# An antibody Fv against a DRBM domain protein from Tulasnella calospora

The surface covered by the binder combined the exposed face of a β-sheet, a neighbouring loop and the side of a helix, with hydrophobic patches set among charged and polar residues. It belonged to a DRBM domain-containing protein from Tulasnella calospora MUT 4182. Every structure and binding outcome described here was predicted by computation, and none was measured.

Target sequence: MSSKSNKGHPSTQYRLQLNTIEQDGYAKFDIKYEETGPTNKPTWVFVVTVESVHSSLSKSIKIGTSCQGTGSTKGEAKDAACEEMVLLFADYNISPKIGS

Starting antibody Fv: VH: QVQLQQSGDDLVKPGASVKLSCKASGYTTRHYFIDWIKQRPGQGLEWIGRIYLRNLKTYYNEIFKGKATLTVDISSSTAYIQLSSLSSEDSAVYFCARTNPQDASDYYWGQGTSVTVSS VL: DIQMTQSPASLSASVGETVTITCRTSGDILKRFAWYQQKQGKSPQLLVYNAKNLKDGVPSRFSGSGSVTQYTLKISSLQPEDFGNYYCQHSFGYSFTFGGGTKVEIK

The predicted pose of the binder on its target:
Amino acid sequence: MSSKSNKGHPSTQYRLQLNTIEQDGYAKFDIKYEETGPTNKPTWVFVVTVESVHSSLSKSIKIGTSCQGTGSTKGEAKDAACEEMVLLFADYNISPKIGS
Amino acid sequence: QVQLQQSGDDLVKPGASVKLSCKASGYTTRHYFIDWIKQRPGQGLEWIGRIYLRNLKTYYNEIFKGKATLTVDISSSTAYIQLSSLSSEDSAVYFCARTNPQDASDYYWGQGTSVTVSS
Amino acid sequence: DIQMTQSPASLSASVGETVTITCRTSGDILKRFAWYQQKQGKSPQLLVYNAKNLKDGVPSRFSGSGSVTQYTLKISSLQPEDFGNYYCQHSFGYSFTFGGGTKVEIK
């Protein structure tokens, strides 16, 4: 992928960071979504749930912890949910960089 | 330890406005909501709206749009709700709560403020 | 908008009985669901979050279950301190909506 264009775009950065948290072995996530609101103005809701967590974090981040995000598109809603989960891991000094 | 201290009880005239406060006496970071909840005597809990401390965006229950206005002063760690055009239906206890969108178990509720609208 | 229907509105029970409170939603809320207890004159207290997770310090006689559109709070072996009001609550999307409540009274 083009790392320069993706590194500078805030919405895709969080999705990539969440993927890196998973690839580095800190956690596994489940992602679900639903639509709500009027048919002509739908709101997408994504929920990201911690399914497992590395033993070093087990006293800090509980299995079942979940974050959500909303948006007028699936992509926007997913990025918002990912942001909230990335910020949770940042509170425990896990802020992975998006590699080249 | 976080504690939410709400302003004192209020007696107000119909048609007036009132502004209630909710001060955090501990650390409150940018990734929390402040929620406001109404409870009339002998009735259930009714969500009014919330403000996200990261970006100050507000989200309202539709029935409270035009009635309630939510604001926050970050420097004093104090959230506010203004209730306009008061009537007897607005007589209630108003709670604030600090809630964490990242962890639903991380919450604190204020003690509530009683507002009485006298005719 | 997600509607919530909590039932029953009230119930009477004796100490030692098991009671069940149910909440139905008009759409899938992805388990963004909680149960609260409220004593007279006090702020609500969280019992269960994420549908089934017990808040730290809540007795194990409380349990939550359910998914999609139906959620249940079970209180096994009722104790004197369990009488009071119970509310379901969803946080799906950016809302924070409560059910109508259930008053649990001593028989």
């Amino acid at each position: 992928m083009s790392s320069k264009s993706n590194k500078g775009h805030p919405s895709t950065q969080y999705r990539l960071q969440l993927n890196t948290i998973e690839q580095d072995g800190y956690a596994k996530f489940d992602i679900k979504y639903e639509e709500t609101g009027p048919t002509n103005k739908p709101t997408w809701v994504f929920v990201v749930t911690v399914e497992s967590v590395h033993s070093s974090l087990s006293k800090s981040i509980k299995i079942g912890t979940s974050c959500q995000g909303t948006g007028s598109t699936k992509g926007e809603a997913k990025d918002a949910a990912c942001e909230e989960m990335v910020l949770l891991f940042a509170d425990y000094n896990i802020s992975p960089k998006i590699g080249s | 330890q976080v504690q939410l201290q709400q302003s004192g009880d209020d007696l107000v005239k119909p048609g007036a406005s009132v502004k209630l406060s909710c001060k955090a006496s501990g650390y409150t970071t940018r990734h929390y909501f402040i929620d406001w909840i109404k409870q009339r005597p002998g009735q259930g809990l009714e969500w009014i709206g919330r403000i996200y401390l990261r970006n100050l965006k507000t989200y309202y229950n539709e029935i409270f749009k035009g009635k309630a206005t939510l604001t926050v002063d970050i420097s004093s760690s104090t959230a506010y709700i203004q209730l306009s055009s008061l009537s007897s239906e607005d007589s209630a206890v108003y709670f604030c709560a600090r809630t964490n969108p990242q962890d639903a178990s991380d919450y604190y509720w204020g003690q509530g403020t009683s507002v009485t609208v006298s005719s | 908008d997600i509607q919530m229907t909590q039932s029953p509105a009230s119930l009477s029970a004796s100490v030692g009985e098991t009671v069940t409170i149910t909440c139905r939603t008009s759409g899938d809320i992805l388990k963004r669901f909680a149960w609260y207890q409220q004593k007279q004159g006090k702020s609500p207290q969280l019992l269960v979050y994420n549908a089934k997770n017990l808040k730290d310090g809540v007795p194990s006689r409380f349990s939550g279950s359910g998914s999609v559109t139906q959620y249940t709070l079970k209180i096994s072996s009722l104790q004197p301190e369990d009488f009071g009001n119970y509310y379901c609550q969803h946080s799906f999307g950016y809302s924070f909506t409560f059910g109508g409540g259930t008053k649990v009274e001593i028989k």

Residues are numbered sequentially along each chain, without an antibody numbering scheme. At the start, the light chain lay across the target's sheet, while the heavy chain reached the helix around target E84 and L88. Each step was made on, and compared with, the best design so far, called the parent.

1. The light-chain edits L30S in CDR-L1 and F92Y and G93N in CDR-L3 together gave a large predicted loss. In the parent, L30 had rested on target K32, Y33, E34 and V47, and F92 on target E34, T36 and V45, while the backbone of G93 hydrogen-bonded to target Q68. The variant could not be placed reliably on the target. Making this patch more polar may have removed its anchorage, but no single edit could be blamed.

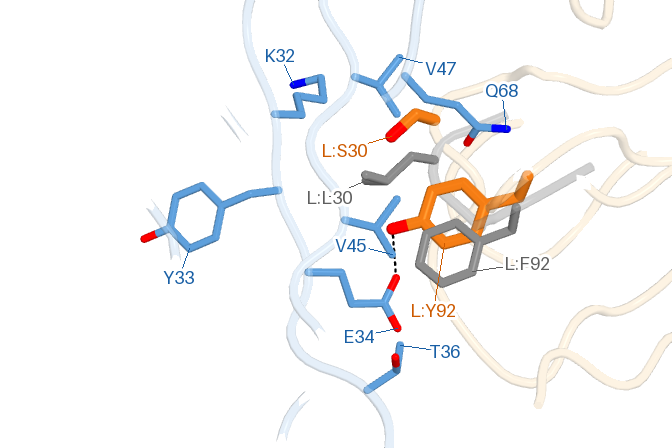
Light-chain L30S and F92Y near target K32, E34, V45 and V47, with old side chains in gray, new ones in orange and target residues in blue. In every panel, a dashed line is a polar contact in that particular model; only those that persist from model to model count as bonds in the text.

2. Light-chain F92L was predicted to be harmless, without being an advance. Leucine kept the contact with target V45 but no longer reached E34 or T36. Meanwhile, heavy-chain D103 formed a salt bridge with target K62. An aromatic ring thus appeared dispensable at position 92 when a hydrophobic side chain still covered the valine. The parent was retained.

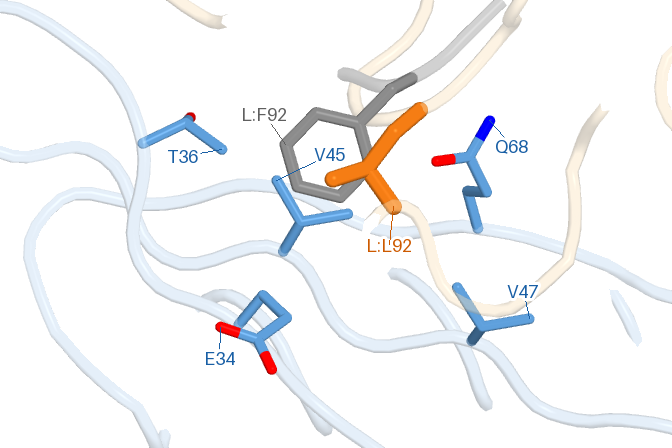
Light-chain F92L beside target E34, T36 and V45.

3. Light-chain Y94G, in CDR-L3, left predicted binding about the same. The tyrosine had lain against target T70, whereas glycine only grazed target Q68. Losing a whole ring at so little cost suggested that the T70 contact contributed little in this parent. The edit was not kept.

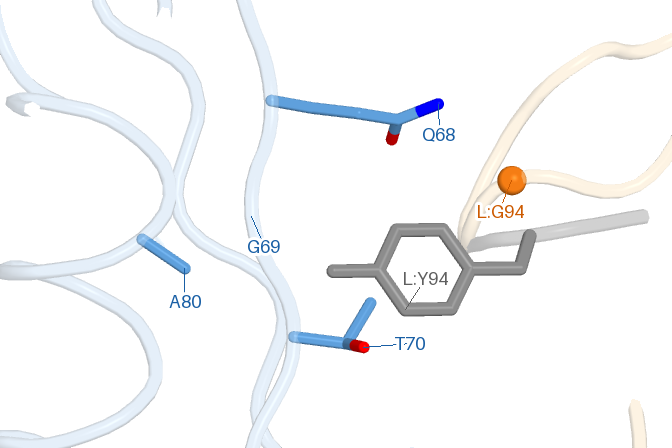
Light-chain Y94G near target Q68 and T70.

4. Light-chain D28L, in CDR-L1, was predicted to impair binding. The aspartate had sat against target E34, a like charge, and leucine preserved the contact while removing the apparent repulsion. The contacts did not readily explain the loss, although a hydrophobic side chain may have been ill suited to the neighbourhood of a carboxylate.

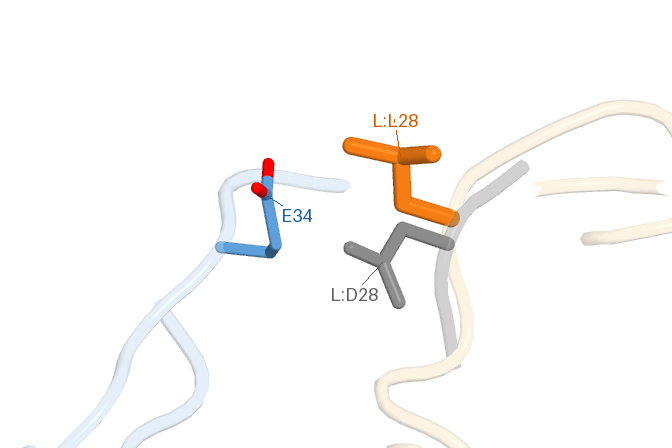
Light-chain D28L next to target E34.

5. Heavy-chain Q102A, in CDR-H3, produced a better predicted binder. Glutamine had leaned on target C67 and L88 and hydrogen-bonded to the backbone of target E84. Alanine kept only the L88 contact among these, and made a backbone-to-backbone hydrogen bond with target S66. Heavy-chain H31 also gained a hydrogen bond to target D91. A small nonpolar side chain probably let the loop settle more comfortably between strand and helix. This design became the parent.

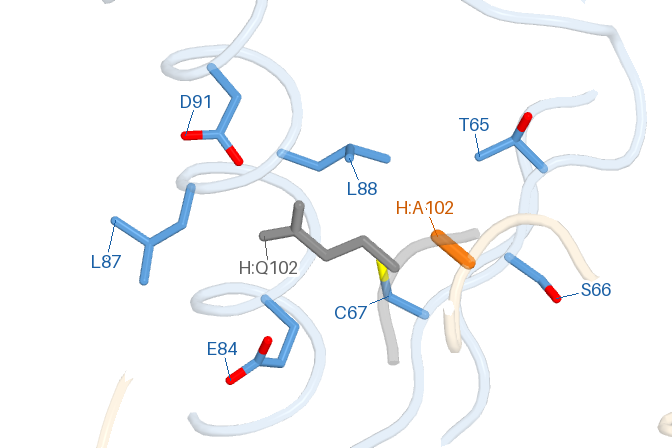
Heavy-chain Q102A among target S66, C67, E84 and L88.

6. Heavy-chain Y52L in CDR-H2, combined with light-chain L30K and F92R, was predicted to be very harmful. Leucine gave up the tyrosine's hydrogen bond to target E84, and lysine merely brushed target K32, where L30 had covered a broad patch. R92 formed a salt bridge with target E34, but left T36 and V45. The binder shifted, and its CDR-H3 lost polar contacts with target K62 and S66. The new ion pair apparently could not offset the combined losses.

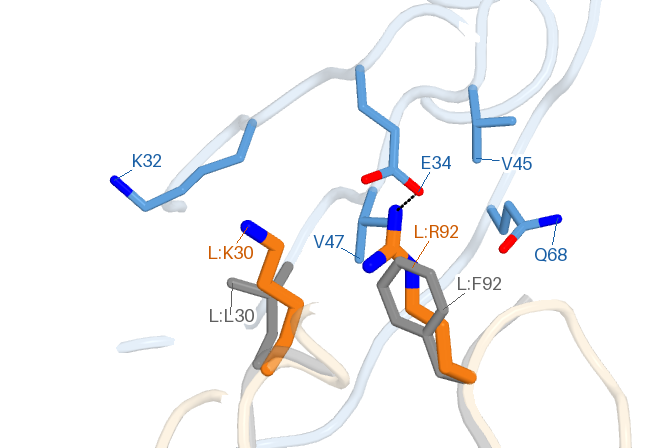
Light-chain L30K and F92R near target K32, E34, V45 and V47, with the old binder overlaid on the new pose.

7. Heavy-chain T99K, at the base of CDR-H3, brought a predicted gain. Neither threonine nor lysine made steady contact with the target. Nearby, heavy-chain A102 gained packing on target I61 and a backbone-to-backbone hydrogen bond with target K62. Heavy-chain H31 switched its hydrogen bond from target D91 to Y92, and heavy-chain Y52 left target E84. The benefit was presumably indirect, perhaps through the shape of the loop, and the edit was carried forward.

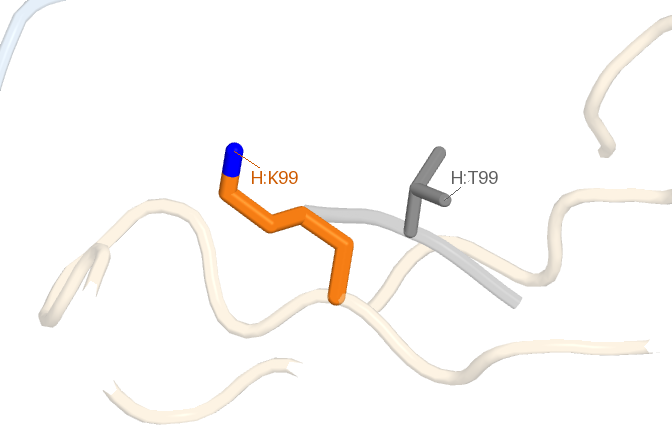
Heavy-chain T99K, with no target residue close enough to be drawn.

8. With light-chain G93I, the design was much less likely to bind, by the model. The backbone hydrogen bond to target Q68 survived, and isoleucine even added packing on target V45, so the contacts did not account for the loss. Glycine can adopt backbone angles that a β-branched residue resists, and CDR-L3 may have needed that freedom.

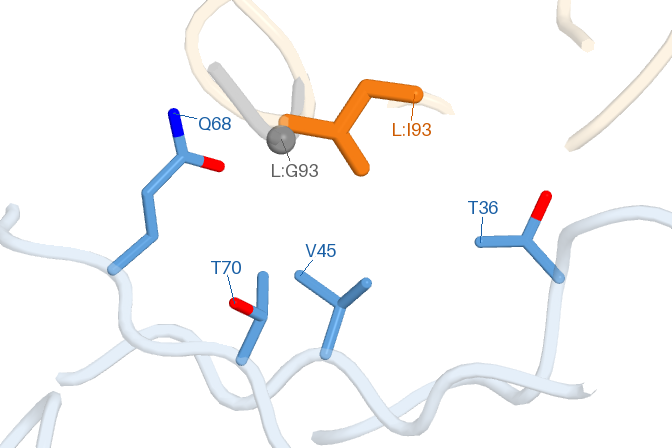
Light-chain G93I beside target V45 and Q68.

9. Heavy-chain D103Q, in CDR-H3, was predicted to impair binding severely. Aspartate had rested against target K62, whereas glutamine lay on target T65. Farther away, heavy-chain H31 lost its packing on target D91 and its hydrogen bond to Y92, and heavy-chain R54 lost a salt bridge to D91. A short, acidic side chain beside the lysine may have helped to position the whole heavy chain.

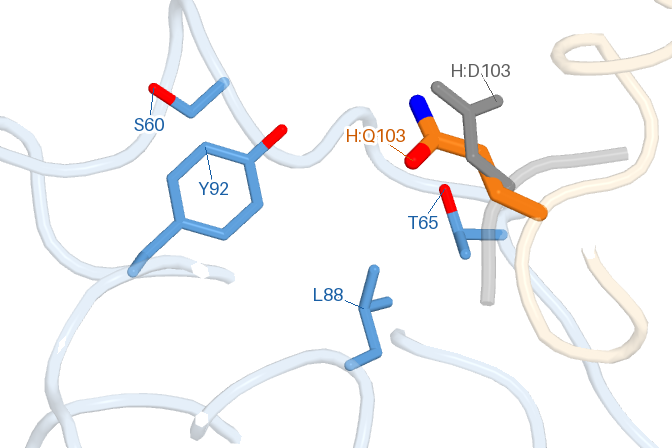
Heavy-chain D103Q near target S60, T65, L88 and Y92, with the old binder overlaid on the new pose.

10. Heavy-chain R30T in CDR-H1, heavy-chain A104P in CDR-H3 and light-chain R32L in CDR-L1 were together predicted to be helpful. Threonine gave up only a glancing contact with target D91. Proline packed against target G64, where alanine had made no steady contact. Leucine dropped the arginine's hydrogen bonds to target S66 and Q68 but still covered V47 and Q68. New hydrogen bonds joined heavy-chain Y52 to target D91 and light-chain Y94 to target E84. Closer nonpolar packing was a plausible cause, though the credit could not be divided. All three edits entered the parent.

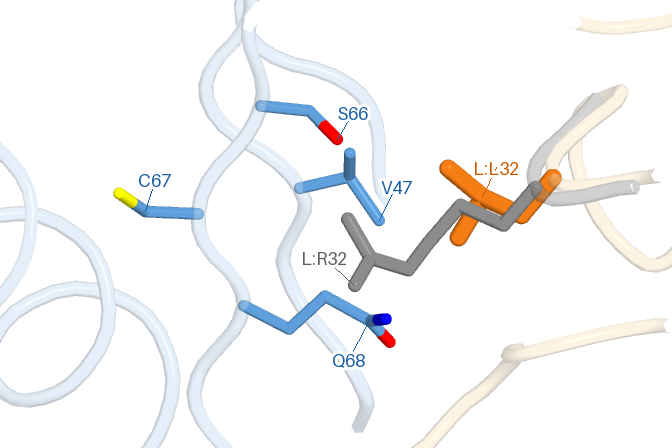
Light-chain R32L over target V47, S66 and Q68.

11. Light-chain L32F made a poorer predicted binder. Phenylalanine kept the contacts with target V47 and Q68 and added S66. However, light-chain F92 lost target T36, and light-chain Y94 lost both its packing and its hydrogen bond with target E84. The rigid ring may have unseated the neighbouring CDR-L3.

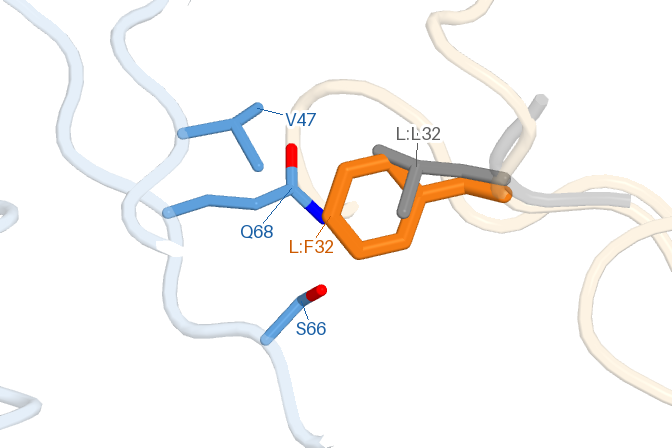
Light-chain L32F against target V47, S66 and Q68.

12. Heavy-chain H31N, in CDR-H1, was neutral for predicted binding. Like histidine, asparagine packed on target D91 and hydrogen-bonded to its backbone, but it did not reach target Y92. A polar group able to bond to that backbone seemed sufficient. The parent kept its histidine.

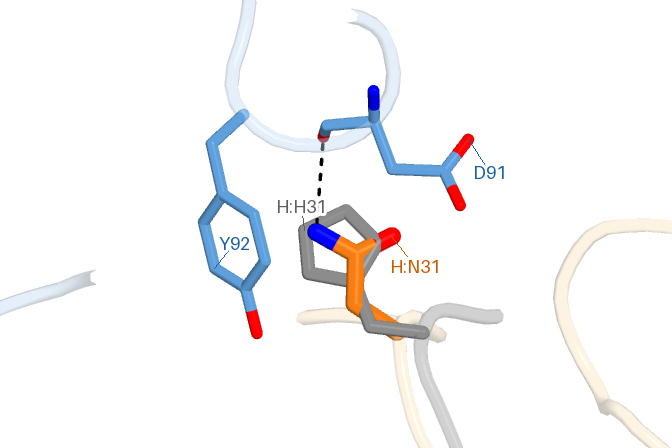
Heavy-chain H31N beside target D91 and Y92.

13. Heavy-chain R54S in CDR-H2 and D103T, together with light-chain S91H in CDR-L3, led to a predicted loss. Serine could not maintain the arginine's salt bridge to target D91. Threonine still lay against target K62, though without a complementary charge, and histidine preserved the backbone hydrogen bond to target Q68. Heavy-chain Y52 also let go of target D91, and light-chain Y94 of target E84. Weaker attachment to the helix was a likely contributor, but the edits could not be separated.

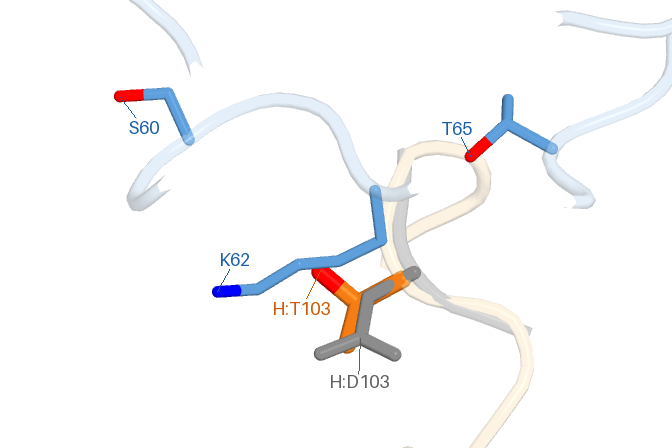
Heavy-chain D103T near target S60, K62 and T65.

14. Heavy-chain Y52V made little difference to predicted binding. The tyrosine's hydrogen bond to target D91 disappeared, and valine had no steady contact with the target. That bond appeared expendable, perhaps because heavy-chain H31 and R54 still engaged the same aspartate. The parent stood.

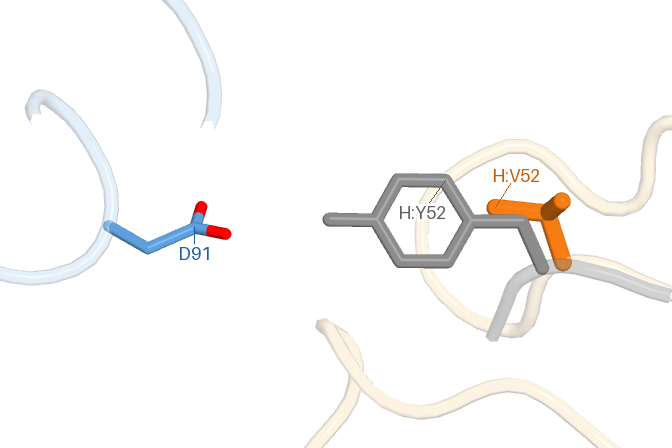
Heavy-chain Y52V near target D91.

15. Light-chain L30S, S91A and F92L were jointly predicted to be harmful. Serine abandoned the patch formed by target K32, Y33, E34 and V47. Alanine retained the backbone hydrogen bond to target Q68, and L92 still covered target E34 and V45, though not T36. Since F92L alone had been tolerated in an earlier parent, the loss of L30 was the leading suspect.

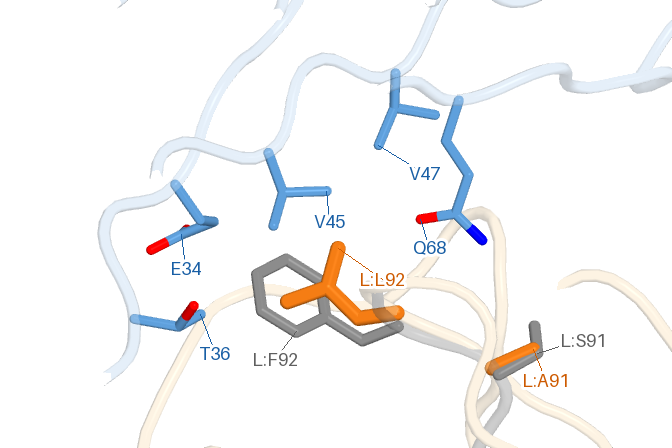
Light-chain S91A and F92L near target E34, V45 and Q68.

16. Heavy-chain Y52A and R54F, with light-chain L30H, gave a far poorer predicted binder. Neither new heavy-chain residue held the target, so both the hydrogen bond and the salt bridge they had made to target D91 were gone. The light-chain histidine touched target K32 and hydrogen-bonded to E34, but left Y33 and V47. Loosening both ends of the interface at once probably outweighed the new contacts, among them a hydrogen bond from heavy-chain Y59 to target E84.

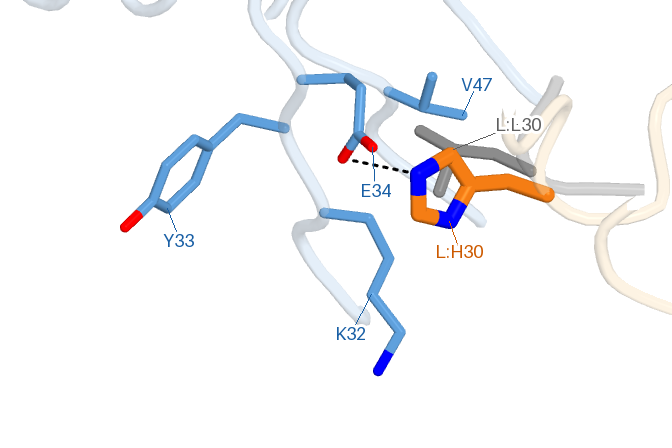
Light-chain L30H beside target K32, Y33, E34 and V47.

The best design was the one from step 10, carrying heavy-chain R30T, T99K, Q102A and A104P and light-chain R32L. It was a far better predicted binder than the starting Fv, and its interface was modelled with confidence.

Final sequence: VH: QVQLQQSGDDLVKPGASVKLSCKASGYTTTHYFIDWIKQRPGQGLEWIGRIYLRNLKTYYNEIFKGKATLTVDISSSTAYIQLSSLSSEDSAVYFCARKNPADPSDYYWGQGTSVTVSS VL: DIQMTQSPASLSASVGETVTITCRTSGDILKLFAWYQQKQGKSPQLLVYNAKNLKDGVPSRFSGSGSVTQYTLKISSLQPEDFGNYYCQHSFGYSFTFGGGTKVEIK

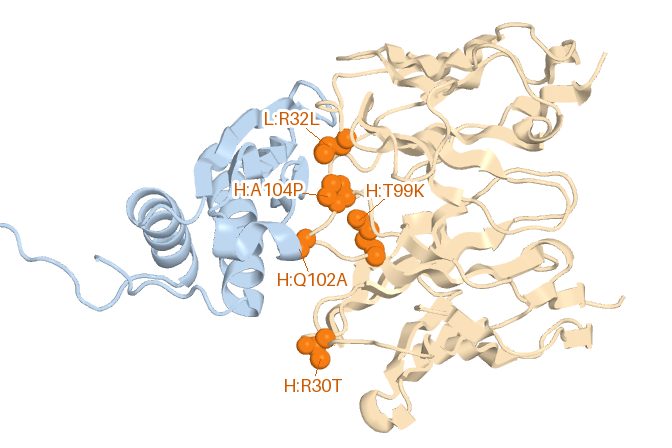
The final complex, with the target in pale blue, the binder in pale orange and the side chains that differ from the start as orange spheres.

On the target's sheet, the predictions favored nonpolar cover of V45 and V47: leucine at light-chain 30 and 32, and phenylalanine or leucine at light-chain 92. Target Q68 was held through the CDR-L3 backbone, with glycine preferred at light-chain 93. Around target I61, K62, G64 and L88, they favored a compact CDR-H3 with heavy-chain A102, D103 and, as part of a group of edits, P104, supported indirectly by K99. Target D91 was well served by histidine or asparagine at heavy-chain 31 and arginine at heavy-chain 54, while the tyrosine at heavy-chain 52 was replaceable.

The predictions argued against added bulk at light-chain 93, an aromatic ring at light-chain 32, leucine in place of light-chain D28 and removal of the charge at heavy-chain 103. Every variant that replaced light-chain L30 or heavy-chain R54 was also a poorer predicted binder, although neither residue was ever edited alone.